The target is a bacterial GIY-YIG domain-containing protein.

Target sequence: MLMAFYVYIMANRRNGTLYIGSTDDLARRVFEHQSQVRGFTAKYGCTMLVWFERHETRESALIRERRLKEWLRSWKLMLIEESNPDWRDLGSDFLG

Starting antibody Fv, with heavy (HC) and light (LC) chains each numbered sequentially: VH: EVQLVESGPGLVKPSETLSLTCTVSRFSVSKHRWTWIRQPPGKGLEWIGGINHKRKTSYSSWAKSRVTISVDTSKNQFSLKLSSVTAADTAVYYCARMPLFITADPEDNNLWGQGTLVTVSS VL: DIQMTQSPSSLSASVGDRVTITCQSIKSLRPNALGWYQQKPGKAPKLLIYEADTLQSGVPSRFSGSGSGTDFTLTISSLQPEDFATYYCAGIDPDRQLWTFGQGTKVEIK

Predicted structure:
Amino acid sequence: MLMAFYVYIMANRRNGTLYIGSTDDLARRVFEHQSQVRGFTAKYGCTMLVWFERHETRESALIRERRLKEWLRSWKLMLIEESNPDWRDLGSDFLG
Amino acid sequence: EVQLVESGPGLVKPSETLSLTCTVSRFSVSKHRWTWIRQPPGKGLEWIGGINHKRKTSYSSWAKSRVTISVDTSKNQFSLKLSSVTAADTAVYYCARMPLFITADPEDNNLWGQGTLVTVSS
Amino acid sequence: DIQMTQSPSSLSASVGDRVTITCQSIKSLRPNALGWYQQKPGKAPKLLIYEADTLQSGVPSRFSGSGSGTDFTLTISSLQPEDFATYYCAGIDPDRQLWTFGQGTKVEIK
Repeated sequence: MLMAFYVYIMANRRNGTLYIGSTDDLARRVFEHQSQVRGFTAKYGCTMLVWFERHETRESALIRERRLKEWLRSWKLMLIEESNPDWRDLGSDFLG
Repeated sequence: EVQLVESGPGLVKPSETLSLTCTVSRFSVSKHRWTWIRQPPGKGLEWIGGINHKRKTSYSSWAKSRVTISVDTSKNQFSLKLSSVTAADTAVYYCARMPLFITADPEDNNLWGQGTLVTVSS
Repeated sequence: DIQMTQSPSSLSASVGDRVTITCQSIKSLRPNALGWYQQKPGKAPKLLIYEADTLQSGVPSRFSGSGSGTDFTLTISSLQPEDFATYYCAGIDPDRQLWTFGQGTKVEIK
């Protein structure tokens, strides 16, 4: 069975607080962020999936996640806005 | 399937304006970053400029004084105008979708038109 | 604009040879600002490597990238006939939203 891995960004609003993570089950992980009462995304309300990309291996996803966390905030905003200029919650389309 | 197609005159006279249009299919021109690149015969690639989702343009230093890039959302097109052309502007012109930050998805990163030759000649 | 200089301008090599192409930028680049493209005659360029060292999906493993700061390298570990092409490095200035290509390296098979 082929596994897919994801690097993703959660946000609380347009130009808001960002959370970067990686997972092998994007739908479940997004649901967990939306349901949690503790942790970073609960503290800041980061419940919108605003960006993600698929990776073929866990190692590739982990390396990319680490690199993205080191980017300037302005670069992360540009990354999101080029594909998602309206800051849509992509989880609504994906999970729905 | 070809998703970006350049169109416009293949021959332009010196001192006139070179005008090209890129027709975008499958993607909204209102999103992403849309780019013009040229390649003179036998020479390398030369980035001209681009326009982003907010319609902000960016240009190479040589292009700023002569180039205008714009978007027509009703036709899902973006265009290039290069004024005051000389023989040095003879090139294959490519339109492309080129993200500022490359991603792991090859379909996001590898969207170029076929290119169109524009010759500047009397 | 970022100045990017490739070396060599052209090279000839035999099938099976290890080929190395270098790209030097005048200003230090972060890895996410450096990529490598392959262009075959009559075709648009194709991305091979992004983030300086990461292969694009579908690119053969004989290609690799390395480097940081101002000096970057593309390596083909065992040259194949289909690798006859011109290779370009591309640098990005994200804050100015500018791209620059190196002048290219033509790889010819002996």

All structures and changes in binding described here are computed predictions, not measurements.

## Mutant 1: HC F101L

HC F101L, in CDR-H3, is predicted to diminish binding. The original phenylalanine packs against a hydrophobic patch formed by target W71, W75, M78 and L79. The smaller leucine may cover it less well, but this mutant cannot be positioned reliably enough to compare contacts.

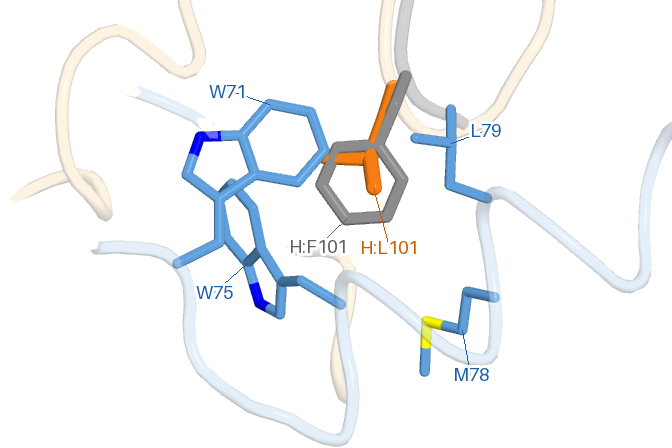
HC F101L beside target W71, W75, M78 and L79, with the old side chain gray, the new one orange and target residues blue. Only one of the repeated predictions is pictured each time, with dashes for its possible hydrogen bonds; only those that persist from model to model count as bonds in the text.

## Mutant 2: HC A104S

HC A104S, also in CDR-H3, is predicted to be neutral. Serine keeps alanine's backbone hydrogen bond to target E53 and trades packing on H55 for a hydrogen bond to the R54 backbone. Elsewhere, HC R33 stops packing against target E82. The gains and losses appear to cancel.

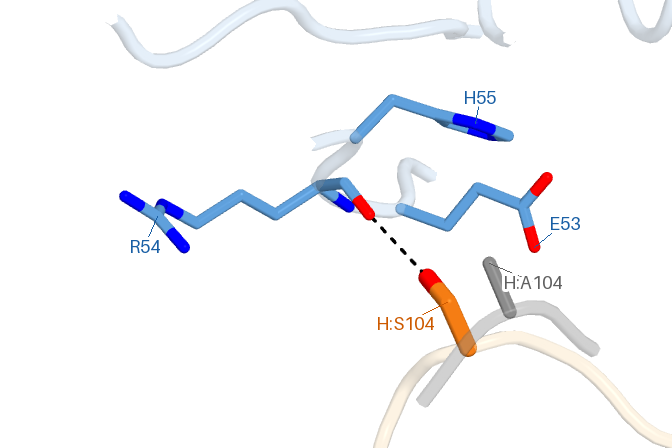
HC A104S with target E53, R54 and H55.

## Mutant 3: HC A104E

With HC A104E, predicted binding is weaker. Glutamate retains alanine's contacts and adds packing on target E53, but this brings two acidic side chains together, probably at an electrostatic cost. In CDR-H1, HC H32 also loses its backbone hydrogen bond to target E82 and its packing on S83.

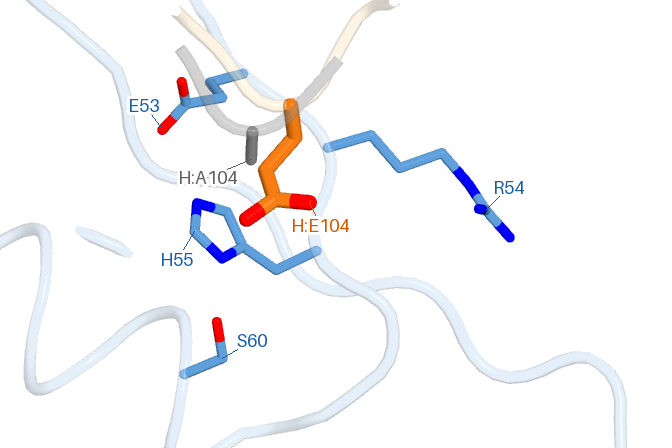
HC A104E with target E53, R54, H55 and S60.

## Mutant 4: HC R33I

HC R33I is computed to be strongly unfavorable. This CDR-H1 arginine both packs against target E82 and forms a salt bridge with it. The mutant's placement is uncertain, but isoleucine cannot pair with a carboxylate, so the missing charge is a likely cause.

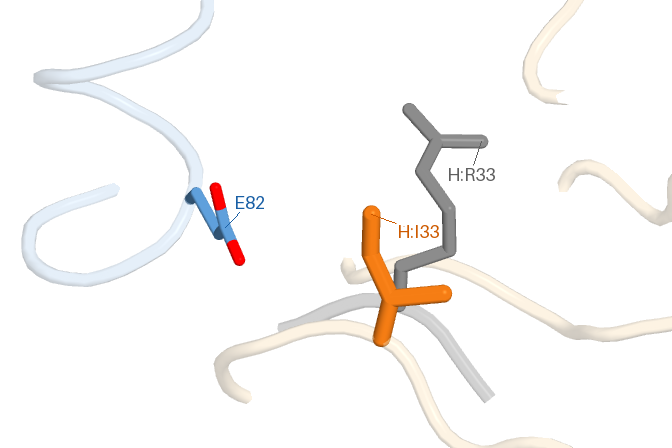
HC R33I with target E82.

## Mutant 5: HC A104H

HC A104H is predicted to boost binding. Histidine preserves the backbone bond to target E53 and the packing on H55, while adding packing on E53 and a hydrogen bond to E56. A compact ring that can donate hydrogen bonds seems to suit this acidic stretch, even though HC R33 loses its packing on target E82. This mutant becomes the current lead.

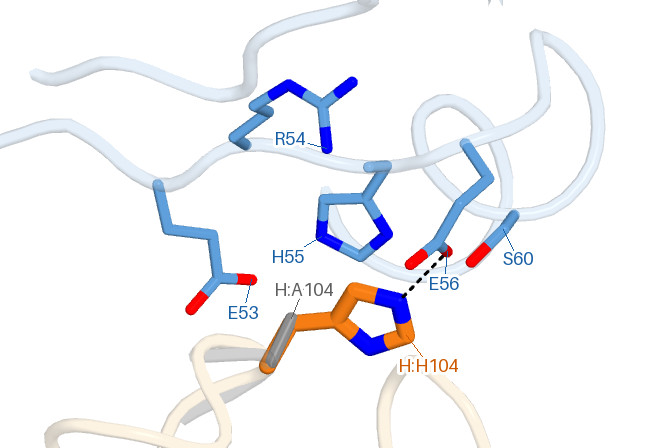
HC A104H with target E53, R54, H55, E56 and S60.

## Mutant 6: LC Y50D

The modelled interaction gets much weaker with LC Y50D. This framework tyrosine only grazes target H55 and R64, and aspartate makes no persistent contact. The new negative charge may be poorly tolerated near target E53, and the hydrogen bond from HC H104 to target E56 also disappears.

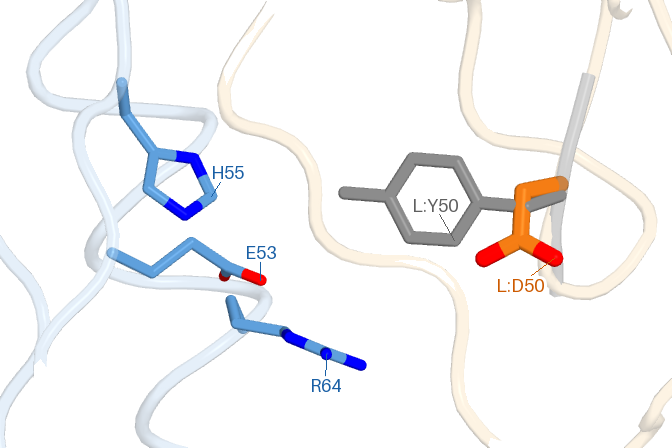
LC Y50D with target E53, H55 and R64.

## Mutant 7: LC Y50N

LC Y50N is predicted to be beneficial. Asparagine also stays clear of the target, but it is uncharged, which supports an electrostatic reading of the aspartate result. Any benefit seems indirect: HC K31 gains a salt bridge to target D86 and HC H53 a hydrogen bond to target E81, while HC H32 lets go of target E82 and S83. The current lead now carries HC A104H and LC Y50N.

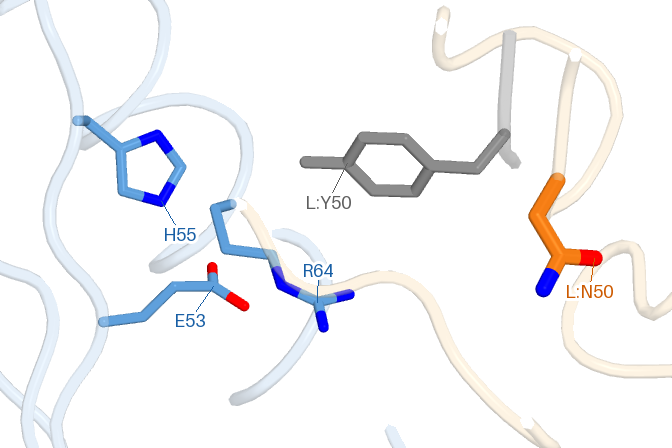
LC Y50N with target E53, H55 and R64.

## Mutant 8: HC I102L

HC I102L, in CDR-H3, is computed to be unfavorable. Isoleucine packs against target R64, whereas leucine touches it through a backbone hydrogen bond. The new links to target D86 and E81 are lost and the HC H32 contacts return, suggesting that side-chain shape here influences how the heavy chain sits.

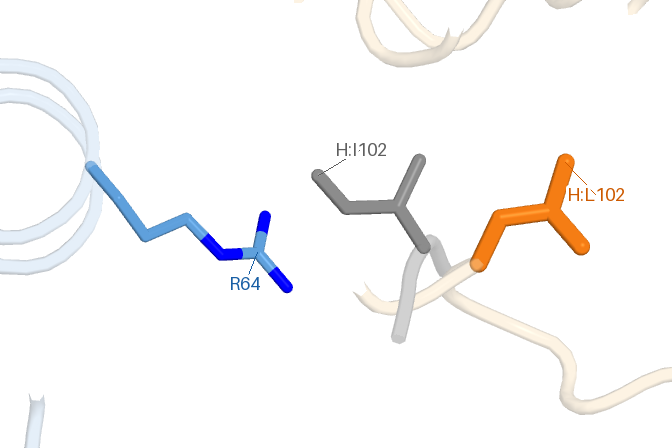
HC I102L with target R64.

## Mutant 9: HC K54Y

Predicted binding is weaker for HC K54Y, in CDR-H2. Lysine forms a salt bridge with target E81, which tyrosine replaces with a hydrogen bond and packing. These neutral contacts apparently do not make up for the charge pair. HC I102 also ceases to pack against target R64.

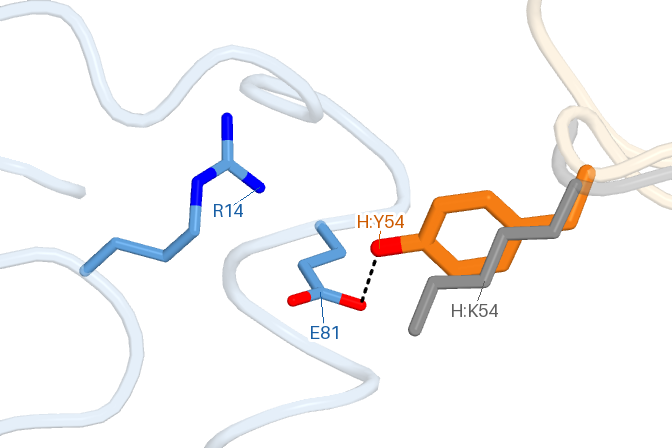
HC K54Y with target R14 and E81.

## Mutant 10: HC F101L

Introduced into the current lead, HC F101L is predicted to diminish binding sharply. Leucine reaches target W71 and W75 but misses M78 and L79, both of which phenylalanine contacts. Incomplete coverage of the patch is a plausible cause, along with the loss of the HC K31 and H53 bonds to target D86 and E81.

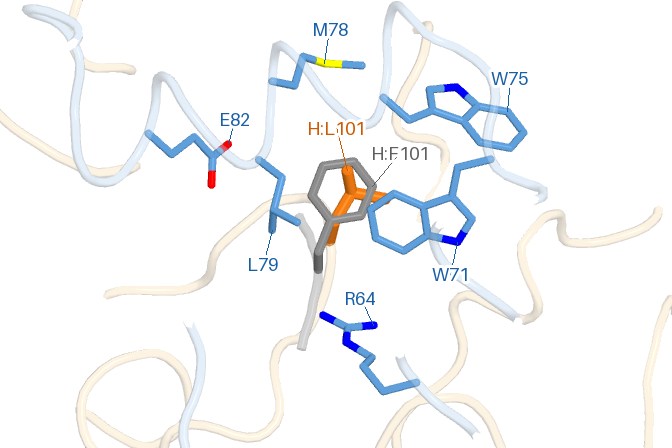
HC F101L with target R64, W71, W75, M78, L79 and E82.

## Mutant 11: HC I102V

HC I102V leaves predicted binding essentially unchanged. Like leucine, valine exchanges packing on target R64 for a backbone hydrogen bond, so that exchange alone cannot explain leucine's penalty. Valine shares isoleucine's β-branching and preserves the links to target D86 and E81, perhaps by holding the loop in a similar shape. The current lead keeps isoleucine.

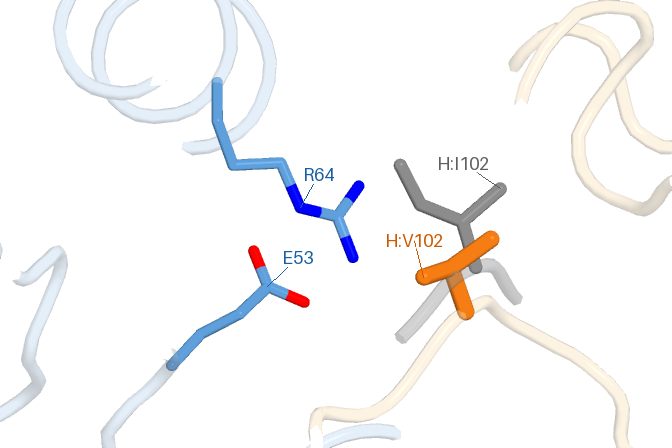
HC I102V with target E53 and R64.

## Mutant 12: HC F101L, I102V and D108F

Together, the CDR-H3 mutations HC F101L, I102V and D108F are predicted to be deleterious. HC L101 now reaches all four residues of the hydrophobic patch, HC V102 makes the backbone bond to target R64, and HC position 108 has no lasting target contact before or after. The links to target D86 and E81 are lost again. No one mutation can be singled out, but reaching the whole patch is evidently not sufficient.

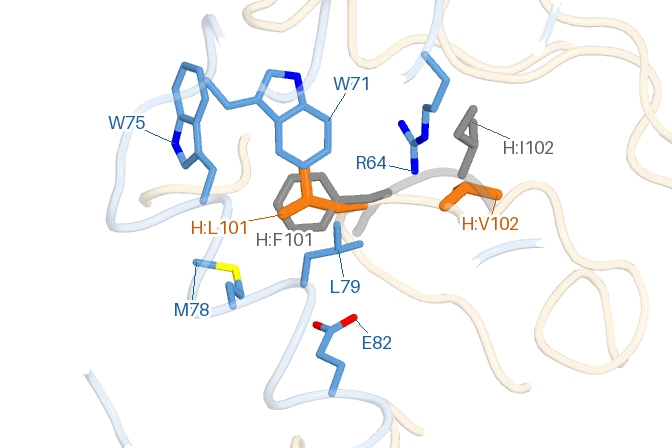
HC F101L and I102V with target R64, W71, W75, M78, L79 and E82.

## Mutant 13: LC N32V

With LC N32V, in CDR-L1, the modelled interaction gets weaker. Asparagine makes no stable contact in the current lead, while valine packs against target W71 and W75, a chemically reasonable match. However, the heavy chain loses its bonds to target D86 and E81 and the packing of HC I102 on target R64, which may outweigh the local gain.

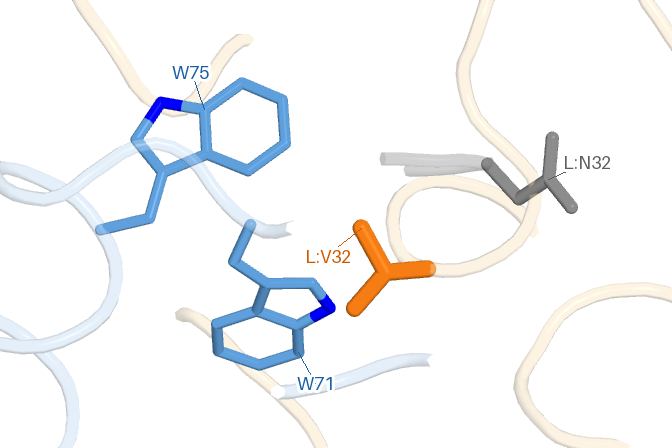
LC N32V with target W71 and W75.

## Mutant 14: LC E51D

LC E51D, in CDR-L2, is computed to be highly unfavorable. The shorter aspartate keeps the salt bridge to target R64 but not glutamate's packing on W71. Elsewhere, HC K31 loses target D86 and lies close to the like-charged R88. Reach therefore appears to matter here as well as charge.

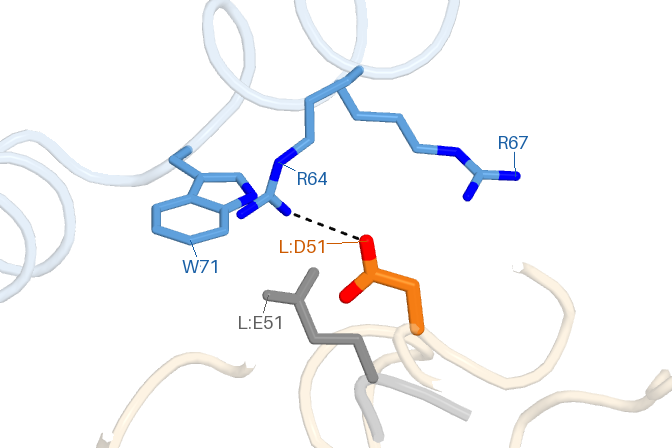
LC E51D with target R64, R67 and W71.

## Mutant 15: HC F101L, LC N32V and LC N50Y

Combining HC F101L with LC N32V and N50Y is predicted to boost binding. HC L101 contacts target W71, W75, M78 and L79, LC V32 adds packing on both tryptophans, and the restored LC Y50 brushes target H55 and R64. HC H32 regains target E82 and S83, while the bonds of HC K31 and H53 to target D86 and E81 are lost.

The first two mutations are each computed to be unfavorable alone, and the third undoes an earlier gain, so their effects depend on context. Leucine and valine may share the tryptophan surface better than phenylalanine and valine do, although no mutant isolates that pairing. All three mutations pass into the current lead.

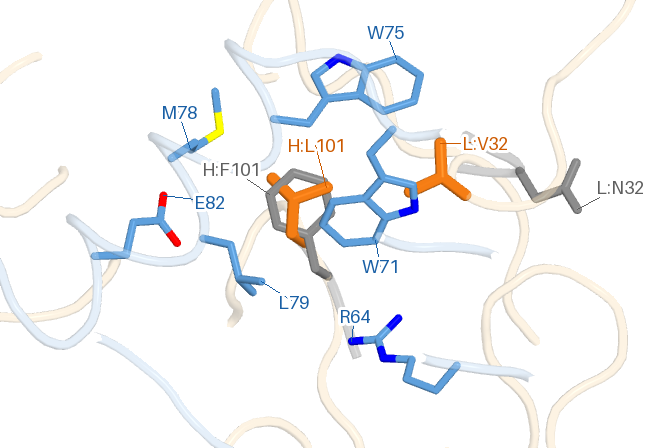
HC F101L and LC N32V with target R64, W71, W75, M78, L79 and E82.

## Mutant 16: HC H104Y

HC H104Y is predicted to be strongly deleterious. Tyrosine keeps histidine's contacts with target E53, H55 and E56, including both hydrogen bonds, and adds packing on E56. The contacts thus do not explain the result, though the larger ring may fit poorly. Histidine is retained.

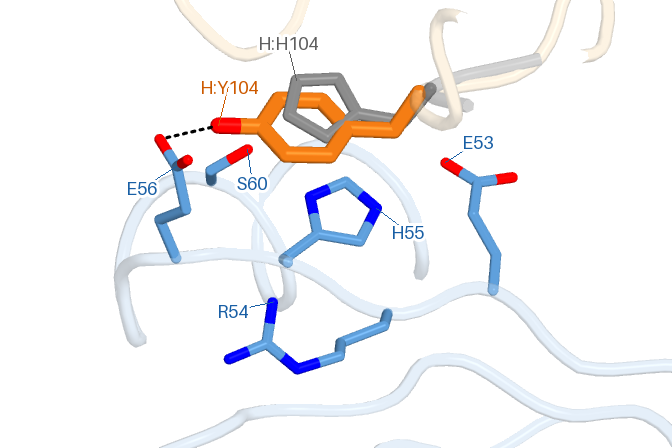
HC H104Y with target E53, R54, H55, E56 and S60.

## The final design and the target's preferences

Mutant 15 is the best design overall, with a confidently modelled interface and much stronger predicted binding than the starting antibody. Its net mutations are HC F101L, HC A104H and LC N32V.

Final sequence: VH: EVQLVESGPGLVKPSETLSLTCTVSRFSVSKHRWTWIRQPPGKGLEWIGGINHKRKTSYSSWAKSRVTISVDTSKNQFSLKLSSVTAADTAVYYCARMPLLITHDPEDNNLWGQGTLVTVSS VL: DIQMTQSPSSLSASVGDRVTITCQSIKSLRPVALGWYQQKPGKAPKLLIYEADTLQSGVPSRFSGSGSGTDFTLTISSLQPEDFATYYCAGIDPDRQLWTFGQGTKVEIK

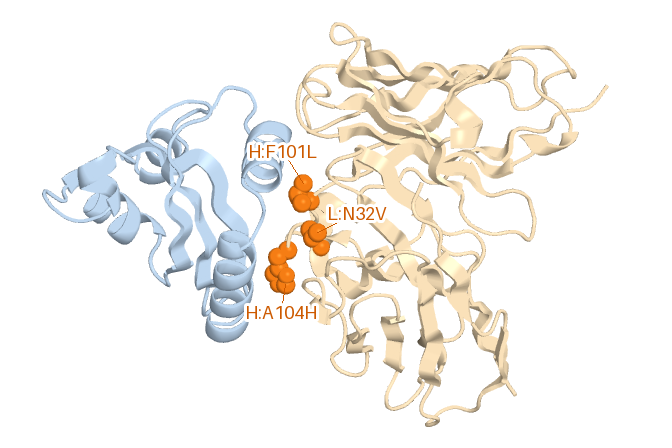
The final complex, with the target pale blue, the binder pale orange and side chains that differ from the start as orange spheres.

The predictions favor nonpolar coverage of target W71, W75, M78 and L79, supplied here by HC L100, HC L101 and LC V32. Leucine at HC 101 and valine at LC 32 are favored in combination, alongside LC Y50, but not singly. Around this patch, the models favor complementary charges: HC R33 and K54 against target E82 and E81, and LC E51 and D53 against target R64 and R67. Histidine is the best residue tried at HC 104, facing target E53, H55 and E56, and a β-branched residue suits HC 102.

The changes to avoid, according to these predictions, are removing the positive charge at HC 33 or 54, shortening LC E51, placing an acid at HC 104 or LC 50, and introducing leucine at HC 102 or tyrosine at HC 104.